The binder covers a mostly helical surface of a phage tail assembly protein from Enterobacterales, where leucine, methionine and aromatic side chains lie among charged and polar ones. All structures and binding effects described here come from computation, and none has been measured.

Target sequence: MHDTYPLRFPYPLANGEMLTQVTVRRLTVRDMKQVRKQSQDPSDLDELLVASMTGLLPEDLDKMDLADYQALHGRFRGFAGLDTVSGTTA

The starting design is a minibinder of 69 residues: SSPEADARIAQLVLAVVYTHRDLKIPILLAKRAARGDRRIHRRLDELERRVDRTARAQLREINEIDAAQ

This is the structural model for those sequences.
Amino acid sequence: MHDTYPLRFPYPLANGEMLTQVTVRRLTVRDMKQVRKQSQDPSDLDELLVASMTGLLPEDLDKMDLADYQALHGRFRGFAGLDTVSGTTA
Amino acid sequence: SSPEADARIAQLVLAVVYTHRDLKIPILLAKRAARGDRRIHRRLDELERRVDRTARAQLREINEIDAAQ
Repeated sequence: MHDTYPLRFPYPLANGEMLTQVTVRRLTVRDMKQVRKQSQDPSDLDELLVASMTGLLPEDLDKMDLADYQALHGRFRGFAGLDTVSGTTA
Repeated sequence: SSPEADARIAQLVLAVVYTHRDLKIPILLAKRAARGDRRIHRRLDELERRVDRTARAQLREINEIDAAQ
């Protein structure tokens, strides 16, 4: 099951299609290893992981409104398990 | 590489990303909002340096694990 985030500020992707919402996928150990091989710069790692999770190209992520990008990070955290370490979360 | 080393590296990459997302990006946004205020920028620069130091330490540990493989 994927989580969906509707953009506050829709914008055109490089292919000309309008992005109005983003689907966020769960991270895996493989995702972490793959991204690490591509860069050691923290901002690159962040963007590459977000790109992997959303299916968006990094160049298209660069065009997203900062408010939407920040909100997307919040939803991404839930999939990485950082907000649910109590062991009783549904 | 060993499964244990792979898992630790993945954990550290995640830590680098969250350090960037949860600390570095909010600092950069705050610097943009504070445009022109030198006292606020000085304090934000100090926080940013501490965040960068944390990220570098995490990346250093990844490299040490790789070197031990």

The binder's first helix lays A10, V13, L14 and V17 along target V29, M32, R36, L45 and L49, then continues past target H73 and R77. Its second helix meets target R36, Q40 and P42. Each candidate is made from the best design so far, called the baseline, and compared with it.

The first candidate changes I to V at position 25, on the first helix, where isoleucine only grazes target D46 and Q70. Predicted affinity rises, and V25 enters the baseline. Valine itself just brushes Q70, but the second helix gains contacts with target P42, L45 and R36, while the first gives up some with V29, P42 and L49. The smaller side chain may let the whole binder settle differently.

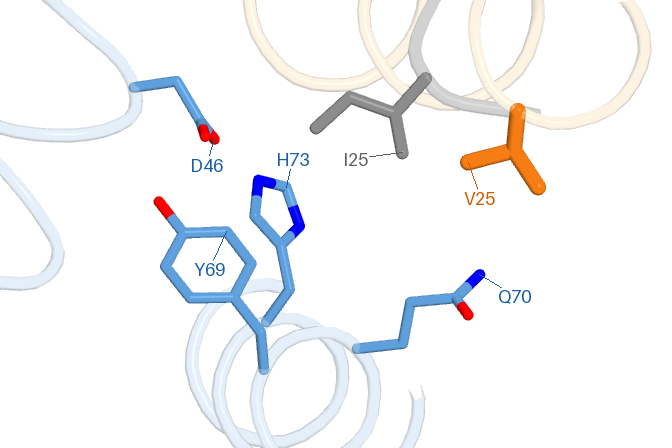
I to V at position 25 near target D46, Y69, Q70 and H73, with the old side chain gray, the new one orange and target residues blue. Each close-up shows one of several predicted models, with close polar atoms joined by dashes; a bond that most other predictions lack is treated as absent in the text.

Next is R to Y at position 21, where the arginine rests against target Y69 and H73. This candidate is predicted to bind far worse. No reliable bound arrangement emerges, so there are no contacts to explain the loss. One possibility is that the rigid ring with its hydroxyl tip does not fit these surroundings.

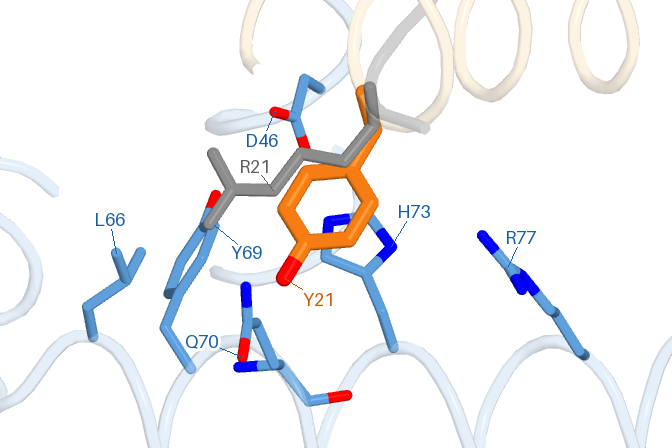
R to Y at position 21, among target D46, Y69, Q70, H73 and R77.

Two edits come together: D to S at position 22 and R to D at position 56. Binder D22 forms a salt bridge with target R77, while R56, on the second helix, pairs with target D41 and leans on P42. Predicted affinity falls sharply, and the binder cannot be placed with confidence. Removing the charge pairs and putting an acid near D41 could both contribute.

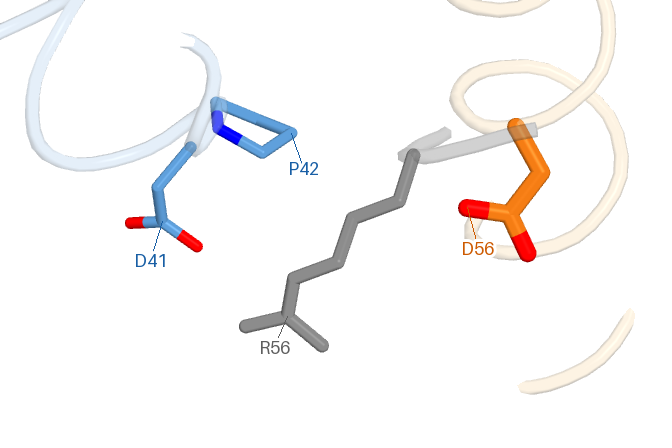
R to D at position 56, beside target D41 and P42.

The next candidate combines D to E at position 6 with L to M at position 23. Binder D6 touches target K33 and forms a salt bridge with it, whereas L23 has no consistent partner. The pair is predicted to bind worse. E6 keeps the bridge but packs against target V29 instead, and M23 still makes no lasting contact. These small shifts do not clearly explain the decline.

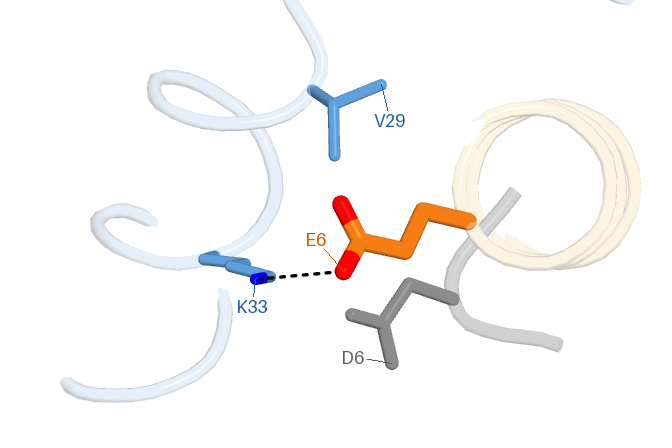
D to E at position 6, with target V29 and K33.

A to L at position 7 enlarges a side chain that only just reaches target V29. Predicted affinity falls. Leucine makes no firmer contact there, and although binder V17 regains target L49, nothing in the contacts accounts for the loss.

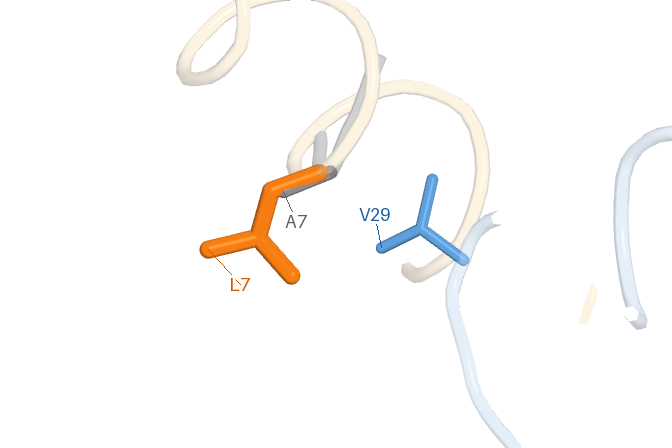
A to L at position 7, next to target V29.

Binder V13 lies against target M32 and R36, and the edit is V to E at position 13. The result is predicted to bind worse. Glutamate keeps the M32 contact and even forms a salt bridge with R36, against which binder N63 now also packs. Stripping water from a carboxylate beside methionine probably costs more than the new charge pair returns.

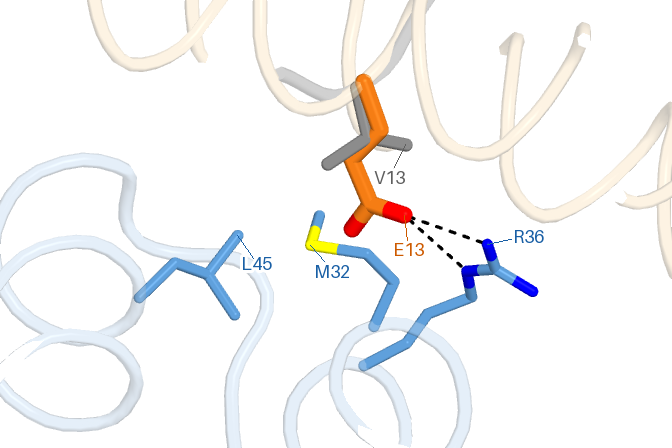
V to E at position 13, with target M32, R36 and L45.

Y to M at position 18 is paired with R to H at position 21. In the baseline, the tyrosine contacts target H73 and R77, and the arginine contacts Y69 and H73. The candidate is predicted to bind better, so both edits carry forward. M18 keeps the old partners and adds target F76, while H21 keeps its own and adds a hydrogen bond to target Q70. A flexible hydrophobic chain at 18 may fit more closely, and less positive charge near target R77 may help, but neither edit is tested alone.

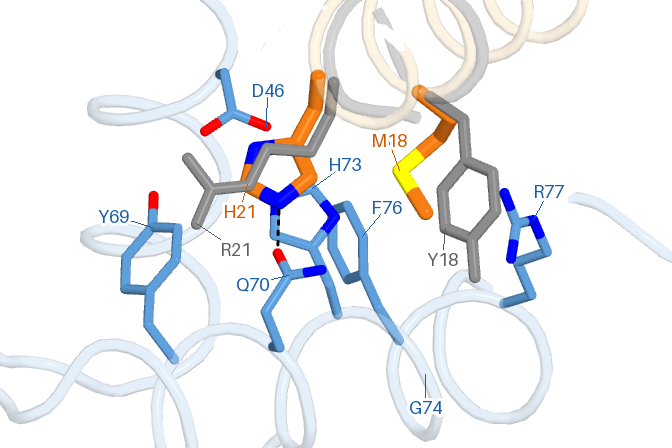
Y to M at position 18 and R to H at position 21, facing target Y69, Q70, H73, F76 and R77.

Another candidate makes A to Y at position 7 and L to E at position 14. Binder A7 skims target V29, and L14 sits in a hydrophobic pocket of target L27, M32, F76, A80 and L82. Predicted affinity is about the same, and the baseline stays. E14 trades the pocket for packing against target F79 and hydrogen bonds to the backbone of G78 and F79, while Y7 reaches target S86. The new contacts may offset those lost.

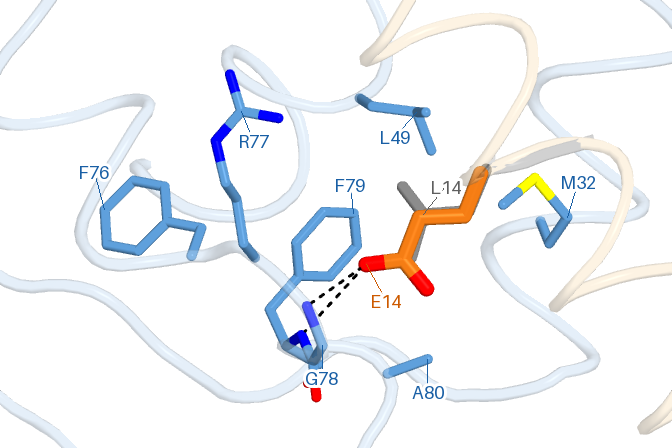
L to E at position 14, with target M32, F76, G78, F79 and A80.

H to Q at position 21 comes with D to Y at position 22. The histidine lies against target Y69 and H73 and hydrogen bonds to Q70, and the aspartate pairs with target R77. A large fall in predicted affinity follows. Q21 retains Q70 and H73 but loses Y69, and Y22 merely rests on R77. The missing ring at 21, the missing charge at 22 or the added bulk could each be responsible.

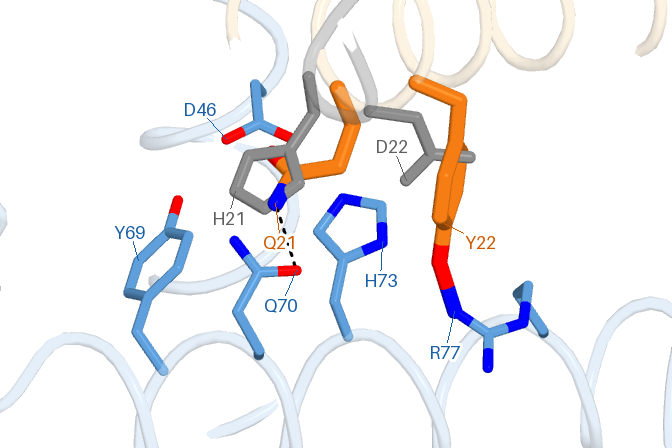
H to Q at position 21 and D to Y at position 22, near target Y69, Q70, H73 and R77.

L to W at position 14 and D to Q at position 22 alter the pocket leucine and the salt bridge partner of target R77. Predicted binding is essentially unchanged, and neither edit is kept. W14 holds the leucine's contacts and extends to target L49 and M53, while Q22 hardly meets R77. Binder H21 gains target D46, and M18 loses target F76. Fuller packing of the pocket may balance the lost bridge.

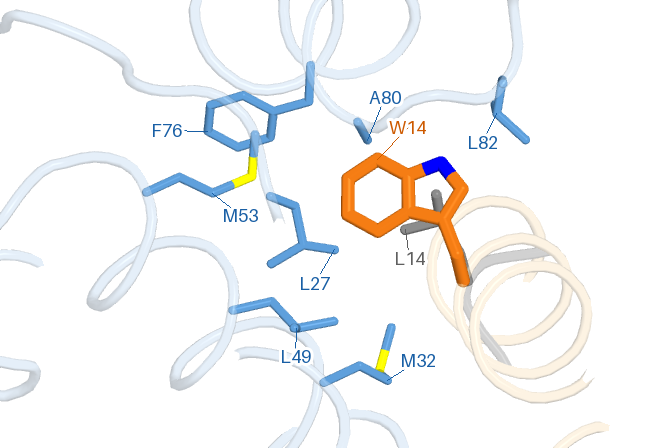
L to W at position 14, among target L27, M32, L49, M53, F76, A80 and L82.

The following candidate has D to P at position 6 and K to Q at position 24. Binder D6 pairs with target K33, and K24 lightly touches target S43. It is predicted to bind worse. Proline only grazes target V29 and K33, and Q24 finds no stable partner. Losing the salt bridge is a plausible cause, and proline may also disturb the beginning of the helix.

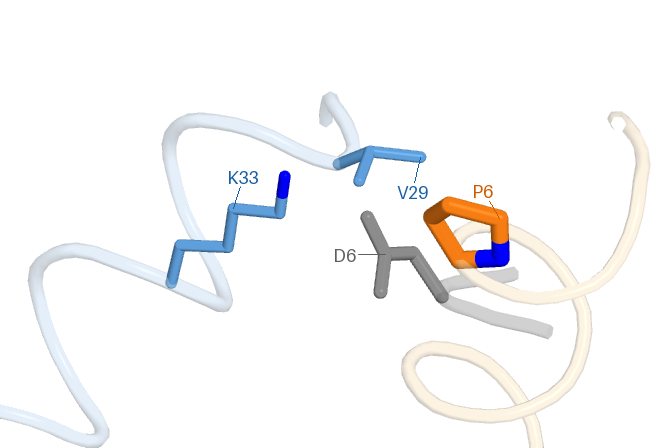
D to P at position 6, beside target V29 and K33.

M to Q at position 18 and D to K at position 66 affect both helices. The methionine packs against target H73, F76 and R77, and the aspartate forms a salt bridge with target R36. Predicted affinity falls steeply. Q18 hydrogen bonds to H73 and R77 but leaves F76, and K66 places a positive charge beside R36. Repulsion and lost hydrophobic contact probably outweigh the new bonds, in unknown shares.

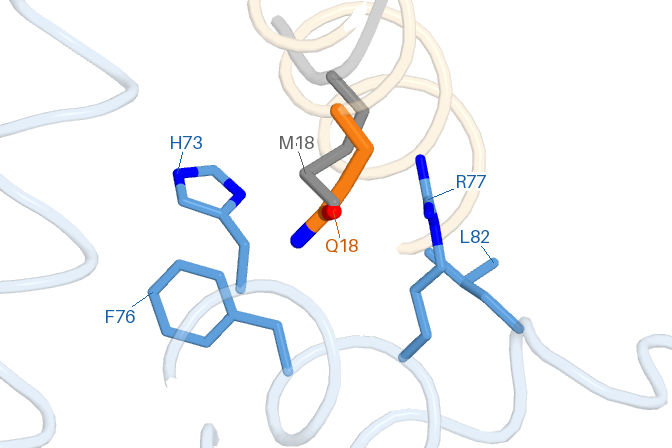
M to Q at position 18, with target H73, F76, R77 and L82.

Next come H to F at position 21 and P to A at position 26. Binder H21 contacts target Y69 and H73 and hydrogen bonds to Q70, while P26 has no regular contact with the target. Predicted affinity rises, and both edits join the baseline. F21 gives up the hydrogen bond but packs across target D46, Y69, Q70 and H73, and A26 stays off the interface. The gain could reflect broader packing, a steadier helix without proline, or both. The earlier tyrosine at 21 carries an extra hydroxyl and sits in a binder with Y18 and P26, and any of these differences might explain the contrast.

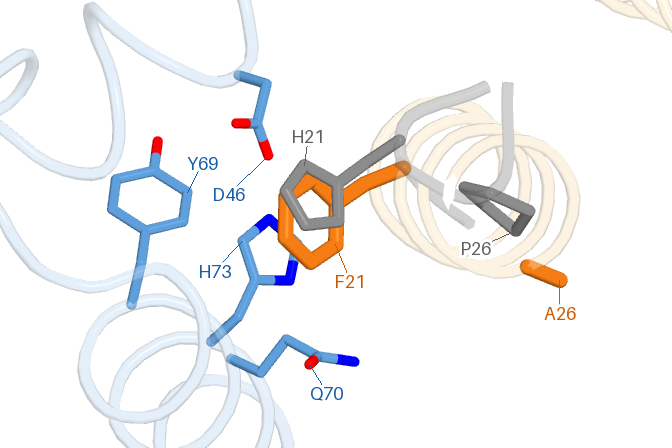
H to F at position 21 and P to A at position 26, with target D46, Y69, Q70 and H73.

F to T at position 21 replaces that broadly packed ring, and I to D at position 62 replaces a residue in faint contact with target R36. This combination is predicted to bind worse. T21 hydrogen bonds to target D46 and touches D46 and H73, but no longer covers Y69 or Q70. D62 remains at the fringe of R36 without forming a salt bridge. Reduced coverage at 21 is a likely contributor.

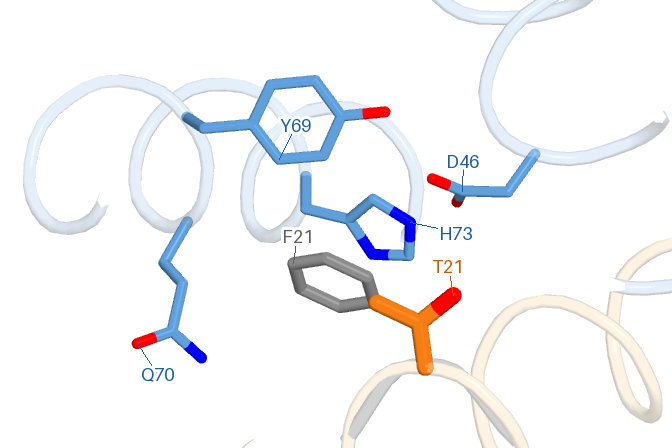
F to T at position 21, facing target D46, Y69, Q70 and H73.

Binder H20 rests on target P42, and V25 now rests on target L66 and Q70. With H to F at position 20 and V to Q at position 25, predicted affinity falls. F20 adds target S43, but Q25 scarcely reaches the valine's partners, and binder F21 loses target D46. A longer, polar side chain may suit the L66 patch poorly, or the new ring at 20 may displace its neighbour.

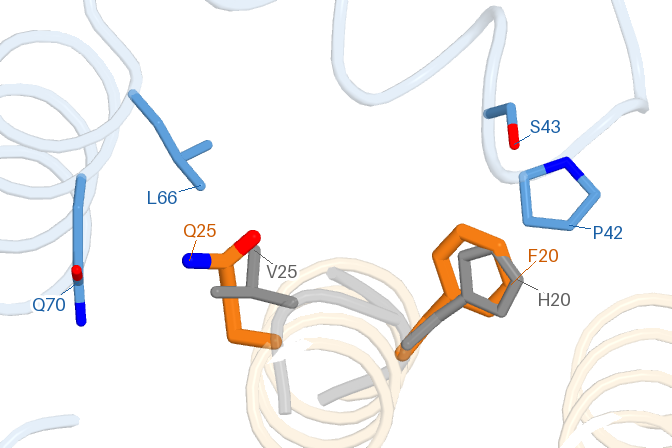
H to F at position 20 and V to Q at position 25, with target P42, S43, L66 and Q70.

On the second helix, N to Y at position 63 replaces an amide that hydrogen bonds to target R36 and Q40. The candidate is predicted to bind worse. Tyrosine lies against the same residues without those bonds, and binder V13 loses its contact with R36. This polar spot appears to prefer a compact hydrogen bonding group to a large ring.

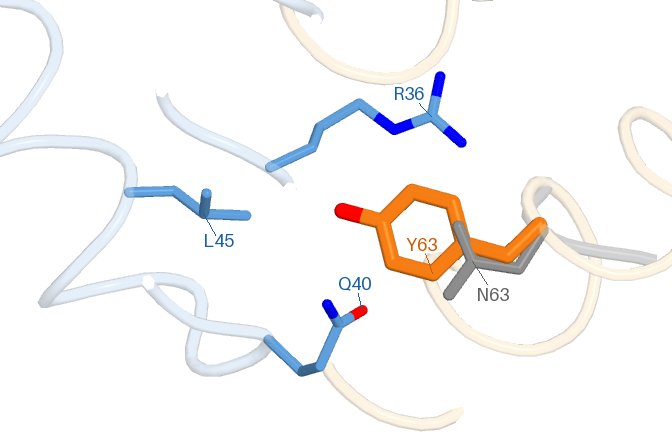
N to Y at position 63, near target R36, Q40 and L45.

F to G at position 21 removes the side chain that spans target D46, Y69, Q70 and H73. Predicted affinity falls. Glycine keeps only a trace of contact with D46 and H73. Elsewhere, binder Q11 hydrogen bonds to the backbone of target A80, the M18 backbone bonds to target R77, and binder L29 meets target L66. These gains apparently do not replace the ring's packing, and glycine may also loosen the helix.

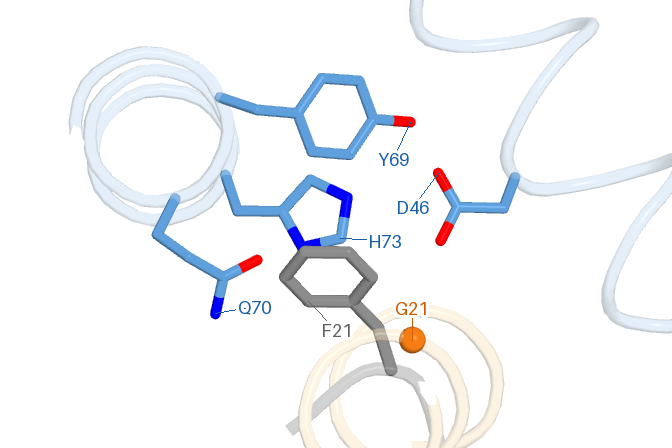
F to G at position 21, with target D46, Y69, Q70 and H73.

The best design overall carries Y to M at position 18, R to F at position 21, I to V at position 25 and P to A at position 26. It is predicted to bind far better than the start, with a confidently modelled interface.

Final sequence: SSPEADARIAQLVLAVVMTHFDLKVAILLAKRAARGDRRIHRRLDELERRVDRTARAQLREINEIDAAQ

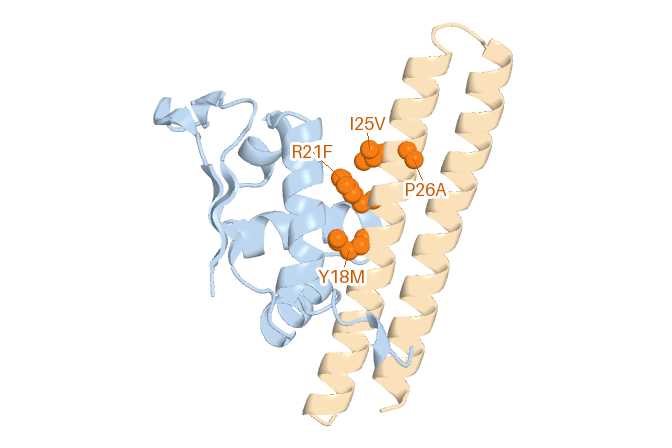
The whole final complex, with the target pale blue, the binder pale orange and side chains that differ from the start as orange spheres.

Against this target, the predictions favor a largely hydrophobic face on the binder's first helix. V13 and L14 cover the area around target M32, V17 meets L45 and D46, a flexible M18 reaches F76, F21 spreads over Y69, Q70 and H73, and a small V25 sits by L66. Position 14 shows some latitude, since tryptophan and glutamate each break even alongside a second edit. Alanine at 26 may support the helix, although its effect is never isolated.

Around that face, the predictions favor matched polar partners: binder D6 with target K33, D22 with R77, R56 with D41, D66 with R36, and N63 with R36 and Q40. They argue against an acid at 13, leucine at 7, glycine at 21, tyrosine at 63 and, at least alongside Y18 and P26, tyrosine at 21. Paired edits also suggest avoiding charge reversal at 56 or 66, glutamine at 18, 21 or 25, and threonine at 21. An added hydrogen bond or salt bridge does not by itself raise predicted affinity, particularly where a polar group replaces a well packed hydrophobic one.